Designing a nanobody against a phage tail assembly protein

The target is a phage tail assembly protein from the FCB group, or possibly one domain of it: MEYTLIKPVTKSNGEEIKTVEIRESFTGRDVRTVCNSKGEGDAQVKLVVCATGFSDTFVDNMDARDVNAISKMVKPFFSVGEN

The starting binder is a nanobody (VHH): QVQLQESGGGLEQPGGSLRLSCATSGVTDIIIALGWYRQAPGKQRELVATFFMEGIKDYADFVEGRFTISRDNAKNTVYLQMNGLRPEDTAVYYCHAILLNERTNRRSHYWGQGTQVTVSS

Predicted starting complex, target first:
Amino acid sequence: MEYTLIKPVTKSNGEEIKTVEIRESFTGRDVRTVCNSKGEGDAQVKLVVCATGFSDTFVDNMDARDVNAISKMVKPFFSVGEN
Amino acid sequence: QVQLQESGGGLEQPGGSLRLSCATSGVTDIIIALGWYRQAPGKQRELVATFFMEGIKDYADFVEGRFTISRDNAKNTVYLQMNGLRPEDTAVYYCHAILLNERTNRRSHYWGQGTQVTVSS
Repeated sequence: MEYTLIKPVTKSNGEEIKTVEIRESFTGRDVRTVCNSKGEGDAQVKLVVCATGFSDTFVDNMDARDVNAISKMVKPFFSVGEN
Repeated sequence: QVQLQESGGGLEQPGGSLRLSCATSGVTDIIIALGWYRQAPGKQRELVATFFMEGIKDYADFVEGRFTISRDNAKNTVYLQMNGLRPEDTAVYYCHAILLNERTNRRSHYWGQGTQVTVSS
């Protein structure tokens, strides 16, 4: 799944990221990672980390509207497992 | 065996308050979601509030800050504090859980029996 950032992010190499690939399948390890977070804010960051493959630091510097949108998009995919 | 038991429903006046409780037992798997849905007669069951992945609280838009979800892990109980009640809040309120079996990666949904909330006009 593809998501278009409200606020594009520029990498240290000058590359501008306007769209991101969102994962649609998550493991029990991904669930444990989010569940082991320290509070709601950290949980949301870890959810976006799992969804995008970005680092925690990269997600920490994303626009909050994009973090919220991605979080909402992926929550259903955590509830539906691979069979 | 997983069990969800609701309590705390009843009759209230508009603007009143109720506190719903859901006692959980038999939970050995990881909790993906734990919270509350409601269903009024002739309507679809709809999300009210849920804990997602331990720490994320999700509320339906119609809650408008009137309801608060909370939990007491020592008592294995999740609560819904309902303030500013309106006649349109009249419904059966259900406790809901989604559990993950780590061994099989299967998700299972569990529902309580429901507790009636009635707000007289």

Numbering runs sequentially along each chain and follows no antibody scheme. The site combines nonpolar helix residues of the target (Val31, Val34, Cys35, Ala43, Leu47, Phe78), its charged Arg32, Glu40 and Lys75, and neighbouring loops. The nanobody's CDR2 covers much of the nonpolar patch, while CDR1 touches target Ser79 and CDR3 reaches target Val31, Arg32 and Ser79 to Gly81. Every structure here is computed, and every outcome is inferred from those models without any measurement.

Each mutant is made from, and compared with, the current lead, meaning the best design so far.

Q: What does G55W do in CDR2?

A: It gives a large predicted gain and becomes the current lead. Gly55 only grazes target Glu40. Trp55 lies against the target's Cys35, Ser37, Gly39, Glu40 and Ala43 and hydrogen-bonds to its Cys35 backbone, so the broad ring probably fills space that glycine leaves empty.

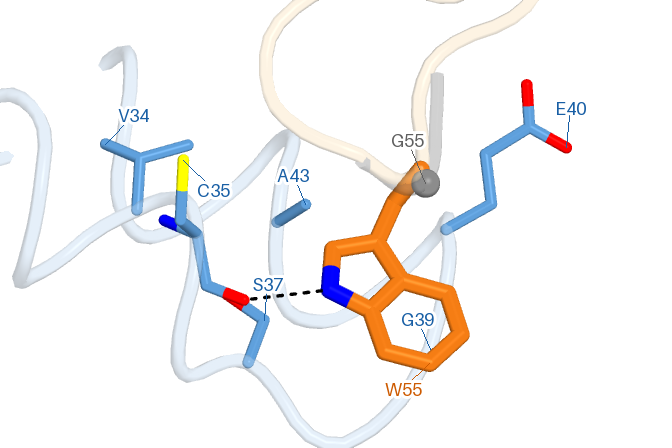
G55W is shown with the old residue gray, the new one orange and target residues, including Cys35, Ser37 and Ala43, blue. Here and below, any dashes link polar atoms that lie close in one sampled model; the discussion ignores those that don't recur across predictions.

Q: How does F52Y in CDR2 fare?

A: It is predicted to be harmless, ranking about level, and is not kept. Tyr52 retains target Lys75 but loses target Leu47 and Phe78, and binder Asp58 loses its salt bridge. The contacts do not explain why this costs so little.

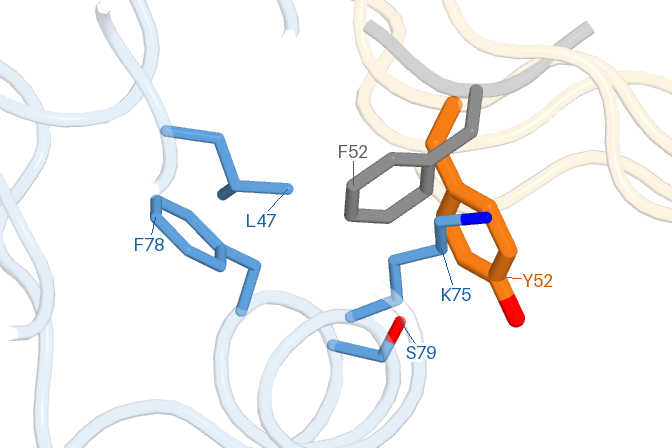
F52Y is shown with target Leu47, Lys75 and Phe78.

Q: What follows from D58H in CDR2?

A: The mutant ranks far worse. Asp58 forms a salt bridge with target Lys75, whereas the histidine version cannot be placed reliably on the target. Losing the negative charge may contribute, though F52Y loses the bridge without penalty.

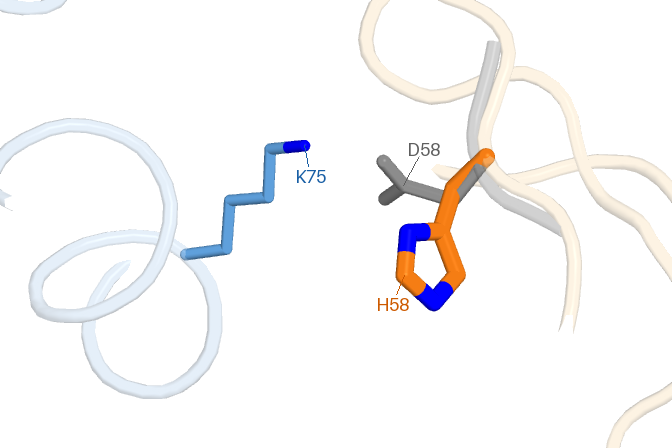
D58H is laid onto the current lead's pose beside target Lys75.

Q: How does I56D in CDR2 compare?

A: It is predicted to bind much more weakly. Ile56 rests on target Ala43. Asp56 pairs with target Lys75 but sits near the like charge of target Glu40, to which binder Lys57 loses its backbone hydrogen bond. Repulsion and lost packing likely outweigh the new salt bridge.

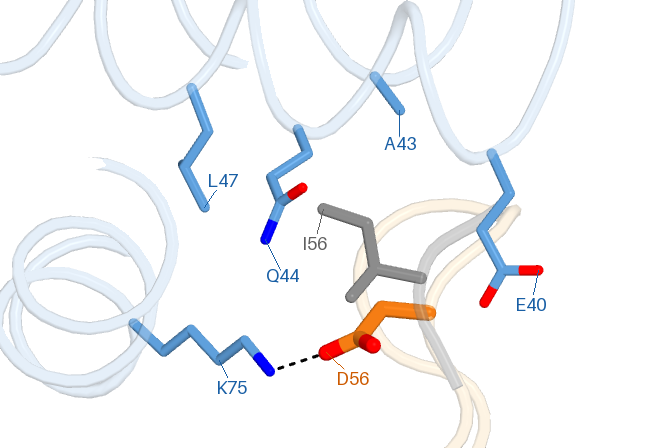
I56D is shown with target Glu40, Ala43 and Lys75.

Q: What about I31F/I56Y/D58E/R106K, across all three CDRs?

A: This mutant comes out behind in the prediction. Tyr56 trades target Ala43 for Lys75 and a hydrogen bond to the Gln44 backbone, while Glu58 hardly reaches target Lys75. Phe31 still skims target Cys35, and Lys106 leaves target Asn83. Binder Phe52 and Lys57 also lose contacts, suggesting a displaced CDR2, but no single swap can be blamed.

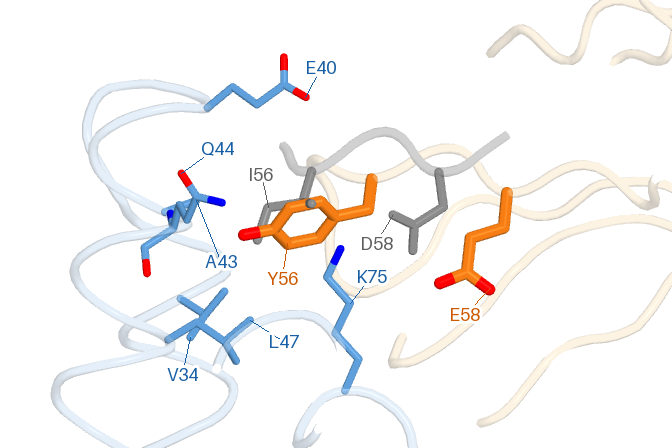
I56Y/D58E is shown with target Ala43, Gln44 and Lys75.

Q: What happens with L100Q/N105Y/R106S/R107H in CDR3?

A: The predicted loss is large, and no dependable binding pose emerges. In the current lead, Leu100 covers target Val31, and Arg107 hydrogen-bonds to the target backbone at Phe26 and Phe78. Arg106 meets target Asn83, and Asn105 makes only light contact. Several supports may disappear together.

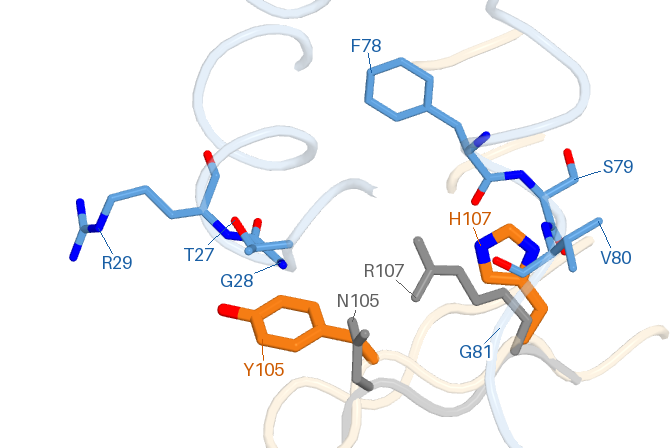
N105Y/R107H is laid onto the current lead's pose near target Thr27, Gly28, Phe78 and Ser79.

Q: What does R106K do alone?

A: The prediction is essentially unchanged, and Arg106 stays. Lysine keeps the positive charge but only brushes target Asn83, suggesting that arginine's closer contact there matters little.

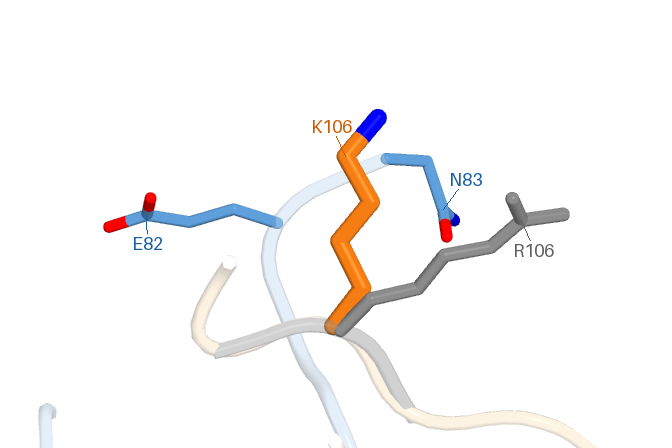
R106K is shown with target Glu82 and Asn83.

Q: How does M53L/E54Q in CDR2 fare?

A: It ranks better, and both swaps carry forward. Leu53 covers the same target residues as methionine (Val31, Val34, Cys35 and Phe78), and Gln54 stays against target Cys35. A less flexible side chain or the removal of a charge might help, but the contacts do not settle it.

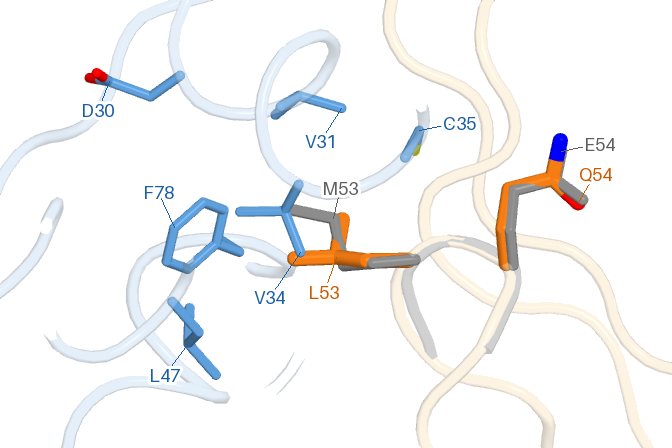
M53L/E54Q is shown with target Val31, Val34, Cys35 and Phe78.

Q: What is the effect of I98G in CDR3?

A: It is predicted to be harmful. Ile98 lightly touches target Ser79, while glycine makes no lasting contact, and binder Arg107 loses target Gly81. Since its direct contact is so small, isoleucine may mainly support the loop's shape.

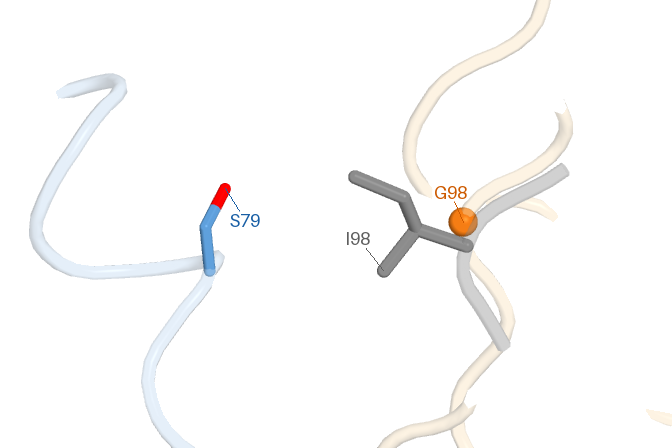
I98G is shown with target Ser79.

Q: How does I32P/D58Y/E102R/R106L, spanning the three CDRs, compare?

A: It falls far behind in the prediction, with no trustworthy placement. The swaps replace the binder's partners for target Phe78, Lys75, Arg32 and Asn83, respectively. Removing both salt-bridging acids and putting a positive charge near target Arg32 is a plausible cause, though the effects cannot be separated.

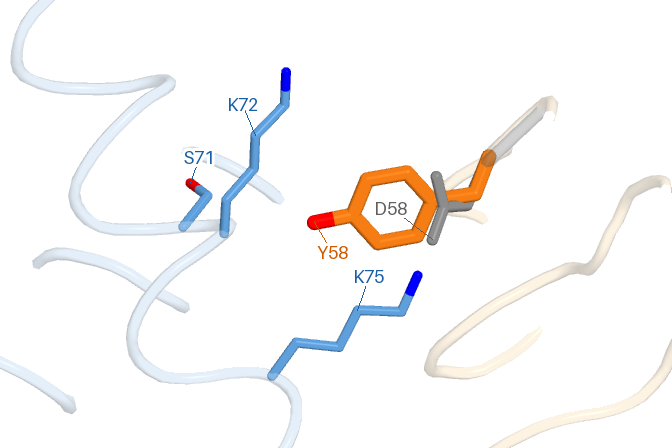
D58Y is laid onto the current lead's pose near target Ser71, Lys72 and Lys75.

Q: What does F52L do in CDR2?

A: It brings a predicted loss. Leu52 keeps target Lys75 but gives up target Leu47 and Phe78. Tyrosine loses the same contacts harmlessly, so the difference may lie in the size or shape of an aromatic ring.

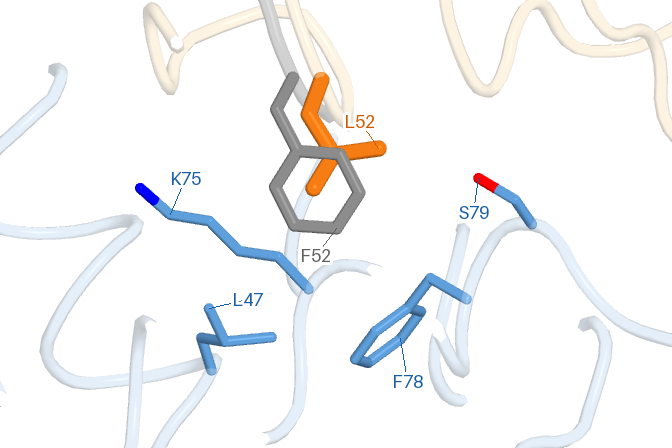
F52L is shown with target Leu47, Lys75 and Phe78.

Q: What about L53M/Q54G/W55H/K57R in CDR2?

A: The mutant ranks worse. Met53 and His55 preserve their predecessors' contacts, His55 adds a hydrogen bond to the target's Ser37 backbone, and Arg57 adds a salt bridge to target Glu40. Gly54, however, loses target Cys35. A looser loop, a smaller ring or the return of methionine could offset the added bonds.

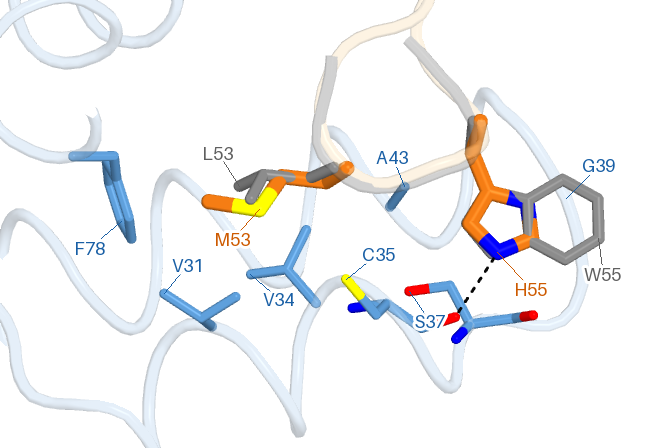
L53M/W55H is shown with target Val31, Cys35, Ser37 and Phe78.

Q: What follows from Q54S/I56A in CDR2?

A: Binding is predicted to be far weaker, and the pose becomes uncertain. Gln54 normally meets target Cys35, and Ile56 meets target Ala43 and Leu47. Shortening both probably removes packing on either side of binder Trp55.

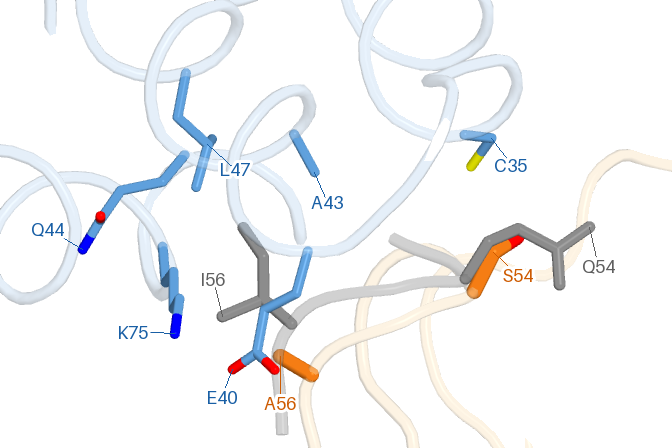
Q54S/I56A is shown with target Cys35, Ala43 and Leu47.

Q: How does I32K in CDR1 fare?

A: It causes a large predicted loss and leaves no convincing pose. Ile32 sits against target Phe78, a nonpolar setting where burying lysine's charge would likely be costly.

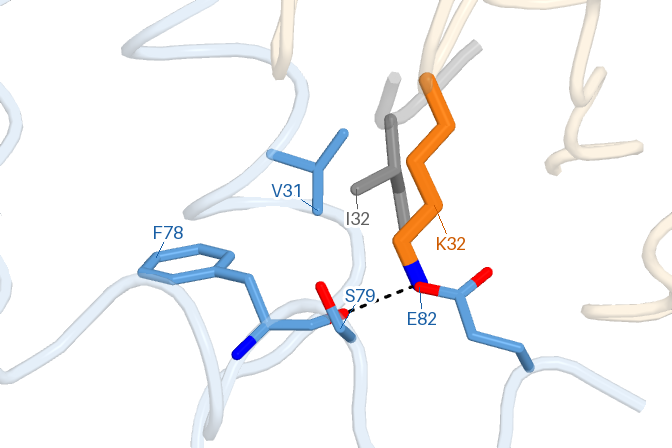
I32K is shown with target Val31, Phe78 and Ser79.

Q: What is the effect of F52T in CDR2?

A: This swap is predicted to be harmful. Thr52 retains only target Lys75, and binder Ile56 also loses target Leu47. As with leucine, the result fits a preference for an aromatic ring.

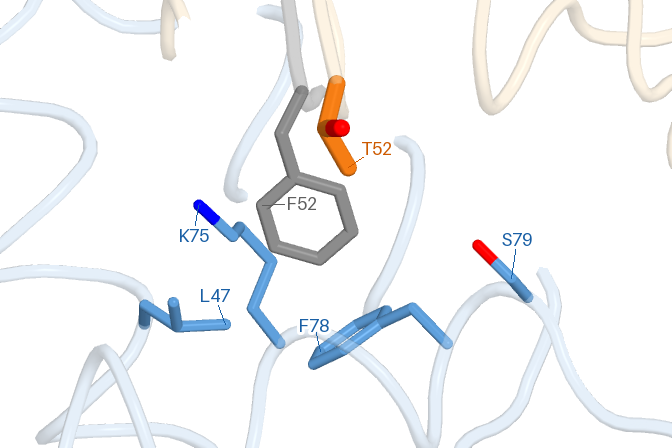
F52T is shown with target Leu47, Lys75 and Phe78.

Q: What does I30L do in CDR1?

A: It is predicted to be helpful and joins the current lead. Ile30 merely skims target Val31, Arg32 and Cys35, whereas Leu30 settles against target Gly28, Val31 and Arg32. Moving the branch point seems to improve the fit without adding bulk.

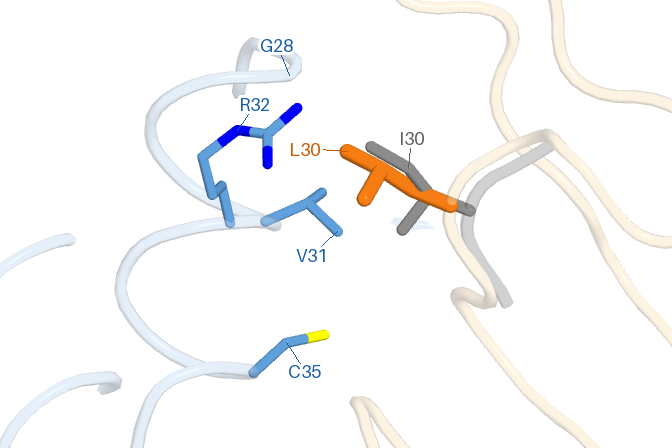
I30L is shown with target Gly28, Val31 and Arg32.

Q: How does I31P/D58E/L100I/R107Q, across all three CDRs, compare?

A: It comes out ahead in the prediction, and all four swaps are kept. Pro31 firms up a light contact with target Cys35, Glu58 preserves the salt bridge to target Lys75, and Ile100 reaches target Gly28 as well as Val31. Gln107 hydrogen-bonds to the target backbone at Phe78 and Val80, where arginine uses Phe26 and Phe78. Binder Asn105 also gains a hydrogen bond to the target's Gly28 backbone. CDR3 may sit more snugly, but the credit belongs to the set.

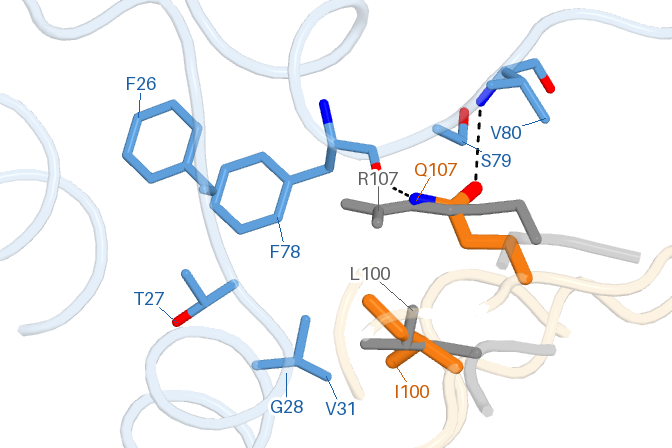
L100I/R107Q is shown with target Gly28, Val31, Phe78 and Val80.

The best design overall carries I30L/I31P/M53L/E54Q/G55W/D58E/L100I/R107Q, has a confidently predicted interface and ranks far better than the start: QVQLQESGGGLEQPGGSLRLSCATSGVTDLPIALGWYRQAPGKQRELVATFFLQWIKEYADFVEGRFTISRDNAKNTVYLQMNGLRPEDTAVYYCHAILINERTNRQSHYWGQGTQVTVSS

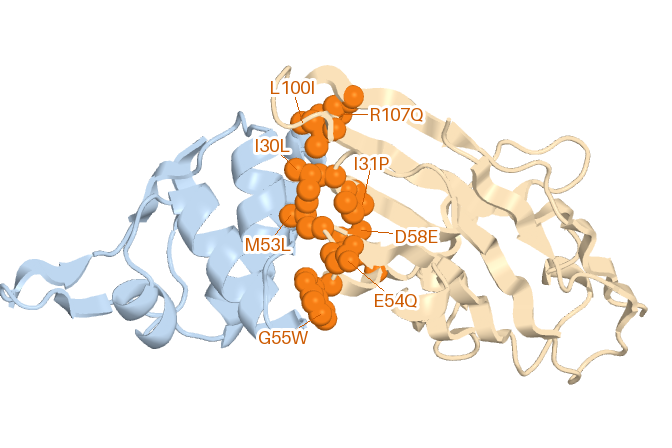
The final complex is shown with the target pale blue, the binder pale orange and side chains that differ from the start as orange spheres.

Against this target, the predictions favor a CDR2 rich in bulky nonpolar side chains. Binder Trp55, lying between target Cys35 and Ala43, gives the clearest single gain. Around it they favor an aromatic ring at 52, Leu53 with Gln54 over the target's Val31 to Cys35 stretch, isoleucine at 56 and an acid at 58 facing target Lys75.

In CDR1, they favor Leu30 against target Val31 and Arg32, and nonpolar Ile32 against target Phe78. The favored CDR3 keeps Ile98, an aliphatic residue at 100, Glu102 opposite target Arg32 and a hydrogen-bond donor at 107, although the last three are varied only in combinations.

The changes to avoid in the binder are an acid at 56, lysine at 32, loss of the ring at 52 or the acid at 58, glycine at 98, and shortening 54 and 56 together. Extra hydrogen bonds or salt bridges do not reliably make up for lost packing in these models.